# A minibinder for the strand surface of an ester cyclase

Our target is an ester cyclase from a Bacteroidota bacterium, or possibly one domain of it. The site lies mostly on β-strands, where nonpolar and aromatic side chains sit beside small polar ones and a few charges. We approach it with a helical minibinder of 65 residues.

The target sequence: MKNTSLFLGAGVLICTFLMSCSTQTKDVVDDKPAMNKATMSKIYEAFNSGNTADLGNLVDANLIEHQPDPNIKETGLEGLKKTIDLYRSSFPDLKMNVLSMTAEGDLVTTHFNMSGTNSGPMGEMPATNKTMNIDGVDIIKFKDGKAVEHWGYYEEMKMMEQLGLMQEPAGMPMDPASPEVE

The starting binder: MTEEEIRKRLSKYSKEKKEFLLIVLEFFGPENMPEPLDDFFKKNFPGVSKSELKIIKEILKEMVK

The two are predicted to dock like this:
Amino acid sequence: MKNTSLFLGAGVLICTFLMSCSTQTKDVVDDKPAMNKATMSKIYEAFNSGNTADLGNLVDANLIEHQPDPNIKETGLEGLKKTIDLYRSSFPDLKMNVLSMTAEGDLVTTHFNMSGTNSGPMGEMPATNKTMNIDGVDIIKFKDGKAVEHWGYYEEMKMMEQLGLMQEPAGMPMDPASPEVE
Amino acid sequence: MTEEEIRKRLSKYSKEKKEFLLIVLEFFGPENMPEPLDDFFKKNFPGVSKSELKIIKEILKEMVK
Repeated sequence: MKNTSLFLGAGVLICTFLMSCSTQTKDVVDDKPAMNKATMSKIYEAFNSGNTADLGNLVDANLIEHQPDPNIKETGLEGLKKTIDLYRSSFPDLKMNVLSMTAEGDLVTTHFNMSGTNSGPMGEMPATNKTMNIDGVDIIKFKDGKAVEHWGYYEEMKMMEQLGLMQEPAGMPMDPASPEVE
Repeated sequence: MTEEEIRKRLSKYSKEKKEFLLIVLEFFGPENMPEPLDDFFKKNFPGVSKSELKIIKEILKEMVK
């Protein structure tokens, strides 16, 4: 007679297992860091393609730009669209390559390489027809899945040197007739 | 903080986080940190001075080789 084995083994375990399964709640995974990184990647795609039509889905209309381009008076999303247009017009072959991208809290920080040939004017500066290859860092603060603040930094001195826009400082001292007290 | 205490804190970080810290410390330096990264460093290293951030950078260079 096997009644004791069936009663202890099958009935209790099955009921316990079913109650545990039926009360199981699915953990909510916080996807914000991954989603913010994906949004940042799409913003770089806009730089590489020149297609800004869908940026309003990625970037808040009132985006705060902490390092505005002096040739661009527009702010927010419109300022970003103009920035992309200017970069693409100055460097039609522009390539922005992501070297690393990290999310910490609401910030996405990207280390990038940027290369291109200056075959178009840069604001009022004529084209140099020289190539740049430089690194930079972009920091974006996100809120509710959209970029709301941006800090952008790049190797500006290196770029100016590569484009032939760096001159040695006029290192000659002032006329000896006006020496300074030092 | 002693260098030994700094190494102990840094050893708890993932490789990705150590690389992030090194990139921003090298690119900006401890004295020119943008506000959002400055807030990040204050949260993660409360009370750490700018001279100590220089030491952290040098240790990170060794760790991420």

Every structure and binding effect I describe is a prediction, and none has been measured. Each round mutates the best design so far, which I call the parent sequence.

## The middle of helix 2

We begin with I23R, and this form of the binder is predicted to grip the target less tightly. The binder's I23 rests against the target's H111, whereas with arginine the complex cannot be placed reliably. A long, charged side chain may be a poor substitute for that compact nonpolar contact. We keep isoleucine.

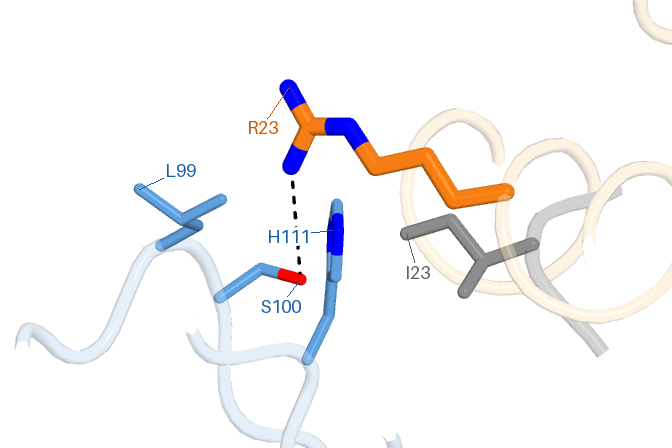
I23R near the target's L99, S100 and H111, with the old side chain gray, the new one orange and target residues blue. Here and below, any dashes link polar atoms that lie close in one sampled model; the text follows the consensus of the predictions, so the two can differ.

Carrying F28M, the binder is predicted to be weaker than the parent sequence. Its F28 lies against the target's V137, I139 and Y153, and the methionine variant finds no dependable position. Methionine is also hydrophobic, so the patch may need the flat, rigid ring itself. F28 stays.

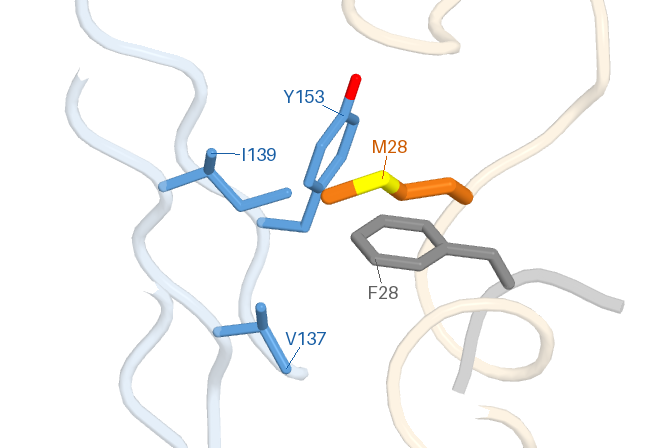
F28M beside the target's V137, I139 and Y153.

## Helix 3 and its surroundings

Next come V24T and F40V together, and this variant is computed to bind more strongly than the parent sequence. Binder position 24 only grazes the target's T109 before and after, and position 40 keeps its contact with the target's E104. Elsewhere, the binder's E16 gains contact with the target's T102. Perhaps less bulk lets the helices settle, but this round cannot divide the credit. Both mutations go forward.

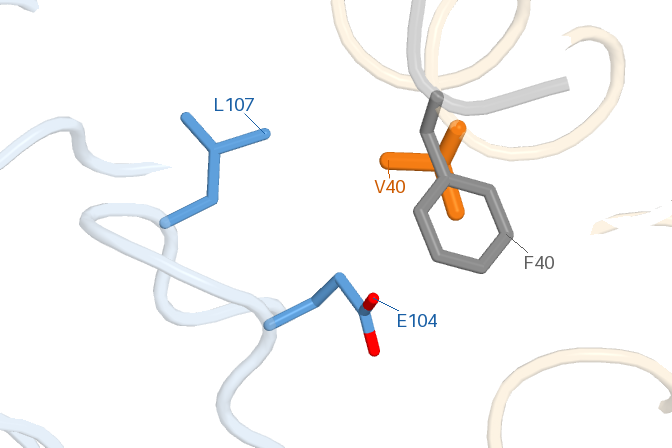
F40V with the target's E104 and L107.

With N44L in place, predicted binding is stronger than for the parent sequence. Both asparagine and leucine merely brush the target's E104, so the contacts don't explain the gain. Leucine generally favors helices more than asparagine does and may steady helix 3. We keep it.

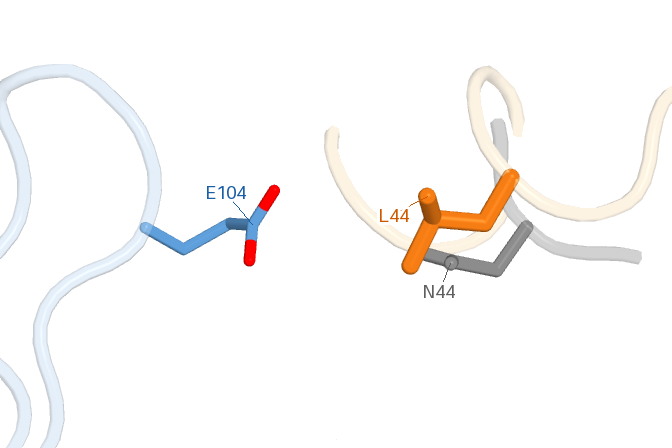
N44L near the target's E104.

## Across the face of the sheet

The I23R form of this updated binder is predicted to grip far less tightly. Where isoleucine sat against the target's H111, arginine makes only glancing contact with H111 and S100, and the binder's E16 loses its contact with T102. The effect seems to reach along the helix, and the mutation is dropped.

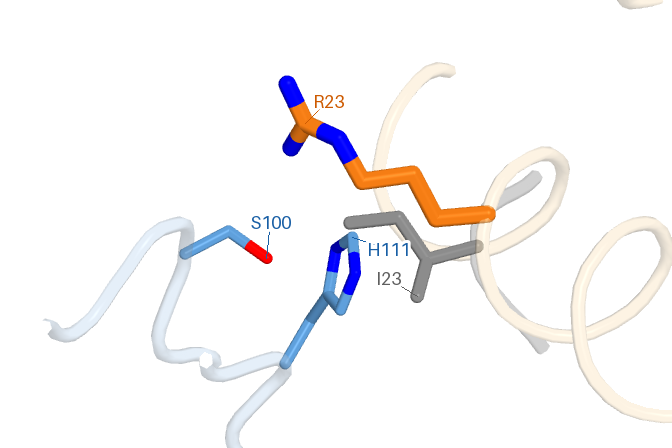
I23R alongside the target's S100 and H111.

Carrying P36Q, the binder is expected to be much weaker than the parent sequence. Its P36, in helix 3, nestles against the target's L107 and W151; with glutamine, no convincing complex emerges. Proline rings pair well with aromatics and constrain the backbone, and a flexible polar residue plausibly gives up both advantages. Proline remains.

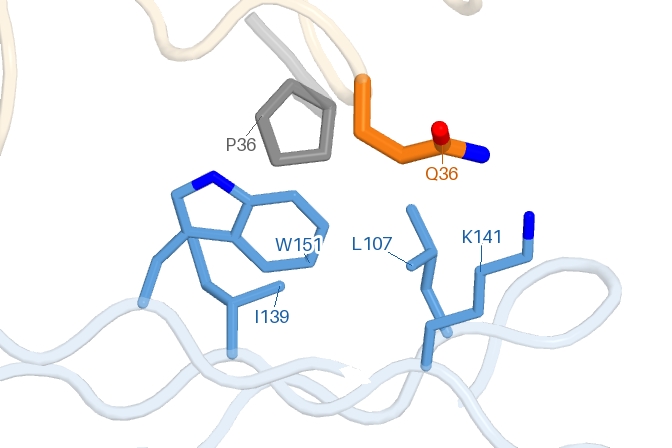
P36Q among the target's L107, I139, K141 and W151.

Now take F20I with F27V: the variant is computed to bind far less strongly than the parent sequence. The binder's F20 covers the target's T102, E104 and T109, while F27 meets G136, V137, Y153 and A177. With both rings replaced by smaller branched side chains, the binder's placement becomes uncertain. We cannot say which change is responsible, and neither is kept.

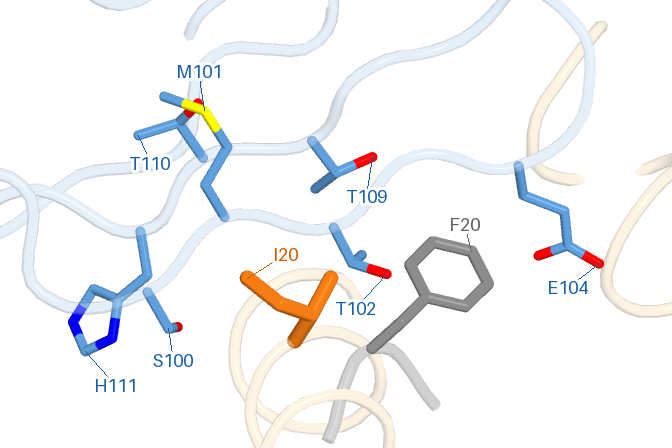
F20I with nearby target residues, including T102, E104 and T109.

With F27R in place, predicted binding is far weaker than for the parent sequence. The phenylalanine had lain over the target's G136, V137 and Y153, and arginine yields no trustworthy arrangement. Glycine, having no side chain, leaves room for a flat ring, and putting a charge on that largely nonpolar surface is probably costly. We stay with F27.

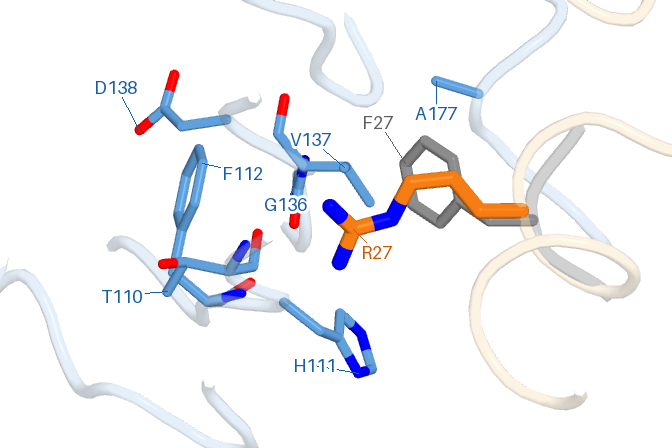
F27R, with the variant laid onto the earlier design's pose, near the target's G136, V137 and D138.

## Helix 2 along the strands

The F20T form of the binder is predicted to grip the target far more tightly. Phenylalanine touched the target's T102, E104 and T109. Threonine keeps T102 and T109 and adds hydrogen bonds to S100 and the backbone of M101. The binder's E16 also changes partners, leaving T102 and the A103 backbone to lie against S100 and M101 and hydrogen-bond to the M101 backbone.

Why might this work? The target is polar here, and threonine offers a hydroxyl for hydrogen bonding along with a methyl for close packing. F20T joins the parent sequence.

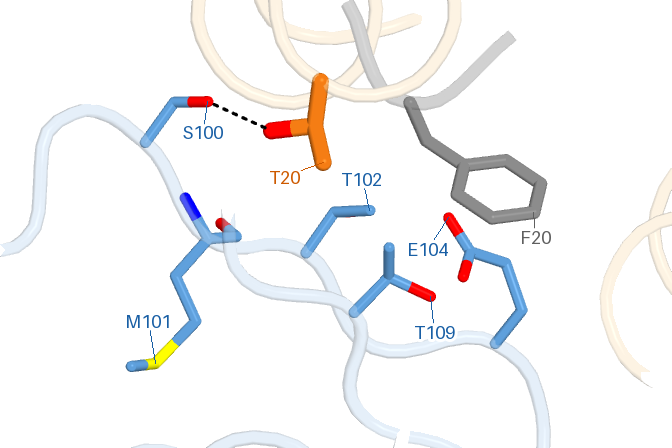
F20T with the target's S100, M101, T102, E104 and T109.

Carrying E16T and F27H, the binder is expected to be far weaker than the parent sequence. Besides its S100 and M101 contacts, the binder's E16 forms a salt bridge with the target's K37, while F27 spans G136, V137 and Y153 through E155. The double mutant has no reliable placement. Threonine cannot make that salt bridge, and histidine is smaller and more polar than phenylalanine, so either could be at fault. Both are discarded.

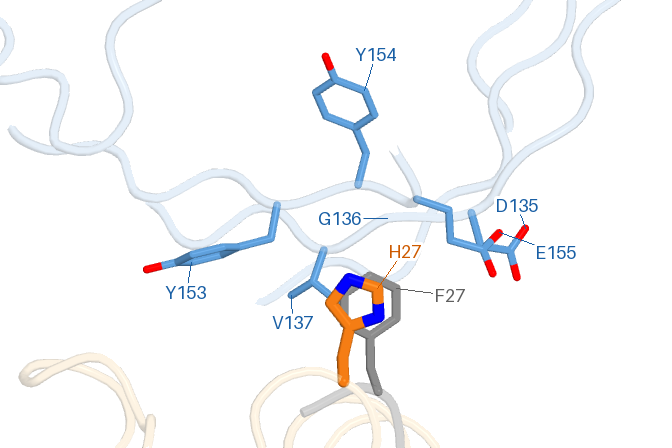
F27H near the target's G136, V137, Y153, Y154 and E155.

For I23R combined with V64L, computed binding is far weaker than the parent sequence's. The binder's I23 had contacted the target's H111, whereas V64, in helix 4, had no lasting target contact. The variant cannot be positioned with confidence. Earlier rounds make arginine the natural suspect, though this one doesn't separate the two. Neither goes forward.

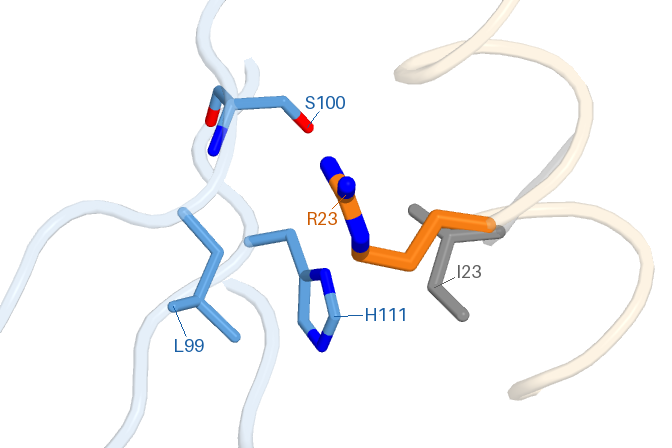
I23R, with the variant laid onto the earlier design's pose, beside the target's L99, S100 and H111.

With I23R alone in place, predicted binding is again far weaker than for the parent sequence. This time the binder shifts. Position 23 leaves the target's H111 for M125, G164 and L165, hydrogen-bonding to the G164 backbone but approaching the like charge of K130. These new contacts apparently do not make up for the original fit, so isoleucine stays.

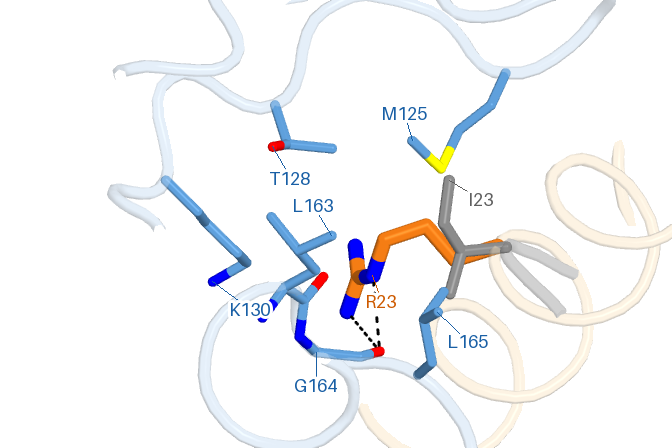
I23R, with the old binder laid onto the new pose, near the target's M125, K130, G164 and L165.

The form with both K17M and I23R is predicted to grip about as tightly as the parent sequence. The binder's K17 touched the target's T102 and E104, and methionine retains only T102. Arginine now lies against H111 as isoleucine did, while the binder's E16 loses S100.

Compared with the previous round, K17M seems to offset the arginine, perhaps by removing a positive charge from the same helix. The contacts don't establish that, and we have not seen K17M alone. With no gain, the parent sequence stands.

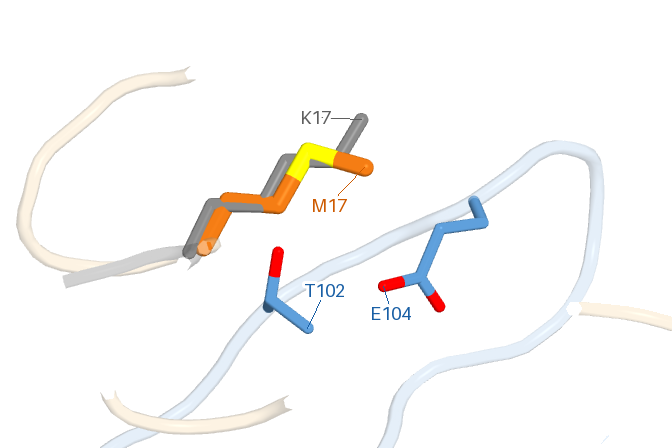
K17M beside the target's T102 and E104.

## The flanks of the interface

Carrying T24I, the binder is predicted to be weaker than the parent sequence. Threonine only skims the target's T109. Isoleucine presses against it properly, but the binder's K17 loses contact with T102. The larger side chain may nudge helix 2 out of position, so more contact at one spot need not help. T24 is retained.

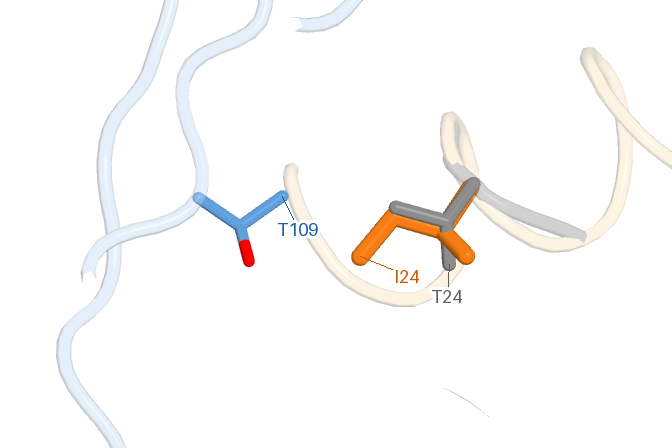
T24I next to the target's T109.

Turning to K18Q, the variant is computed to bind far less strongly than the parent sequence. The binder's K18 has no persistent target contact, yet glutamine leaves the complex poorly defined. The contacts offer no explanation, though the lysine might support the binder's own fold or charge balance. We keep it.

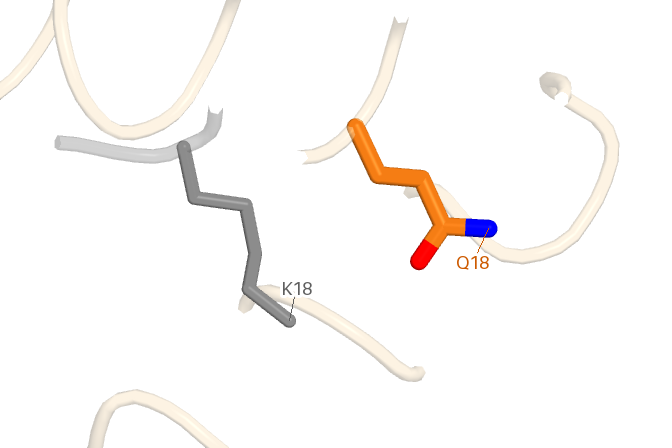
K18Q, with the variant laid onto the earlier design's pose and no target residue close enough to be drawn.

With V40F in place, predicted binding is far weaker than for the parent sequence. Valine sits against the target's E104, which the restored phenylalanine hardly reaches. The binder's T20 gains a hydrogen bond to T102 but loses the one to the M101 backbone, E16 loses its packing against M101, and L37 parts from T109. The ring seems to unsettle both helices, which supports the earlier move to valine. V40 stays.

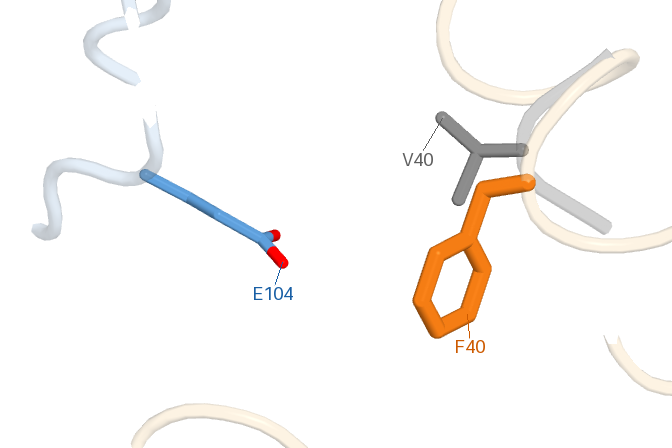
V40F, with the old binder laid onto the new pose, near the target's E104.

## The whole interface

The best design carries F20T, V24T, F40V and N44L. It is predicted to bind far more strongly than the starting binder, with a confidently modelled interface.

Its sequence: MTEEEIRKRLSKYSKEKKETLLITLEFFGPENMPEPLDDVFKKLFPGVSKSELKIIKEILKEMVK

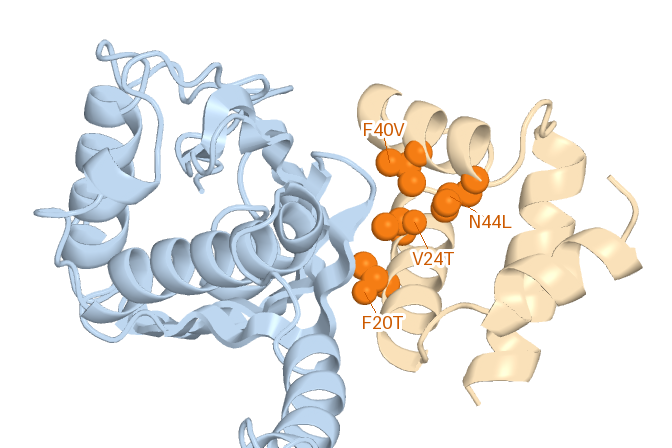
The final complex, with the target pale blue, the binder pale orange and side chains that differ from the start as orange spheres.

So what does this target want? At the polar end of the site, the predictions favor a small hydrogen-bonding residue at binder position 20, with threonine engaging the target's S100 and M101 backbone. Nearby, the binder's E16 pairs with the target's K37, and K17 lies along T102 and E104.

At the more hydrophobic end, they favor phenylalanine at binder positions 27 and 28 against the target's V137 and Y153, and proline at 36 against I139 and W151. The binder's P34 and L37 extend that surface, although neither was varied. In between, compact side chains do well: isoleucine at 23 against the target's H111, threonine at 24, and valine at 40 beside E104, which leucine at 44 also contacts in the final model.

The predictions argue against extra bulk at 24 or 40, giving up the rings at 27, 28 or 36, and arginine at 23, which was tolerated only alongside K17M. They also favor keeping K18, a reminder that a residue can matter without steadily touching the target.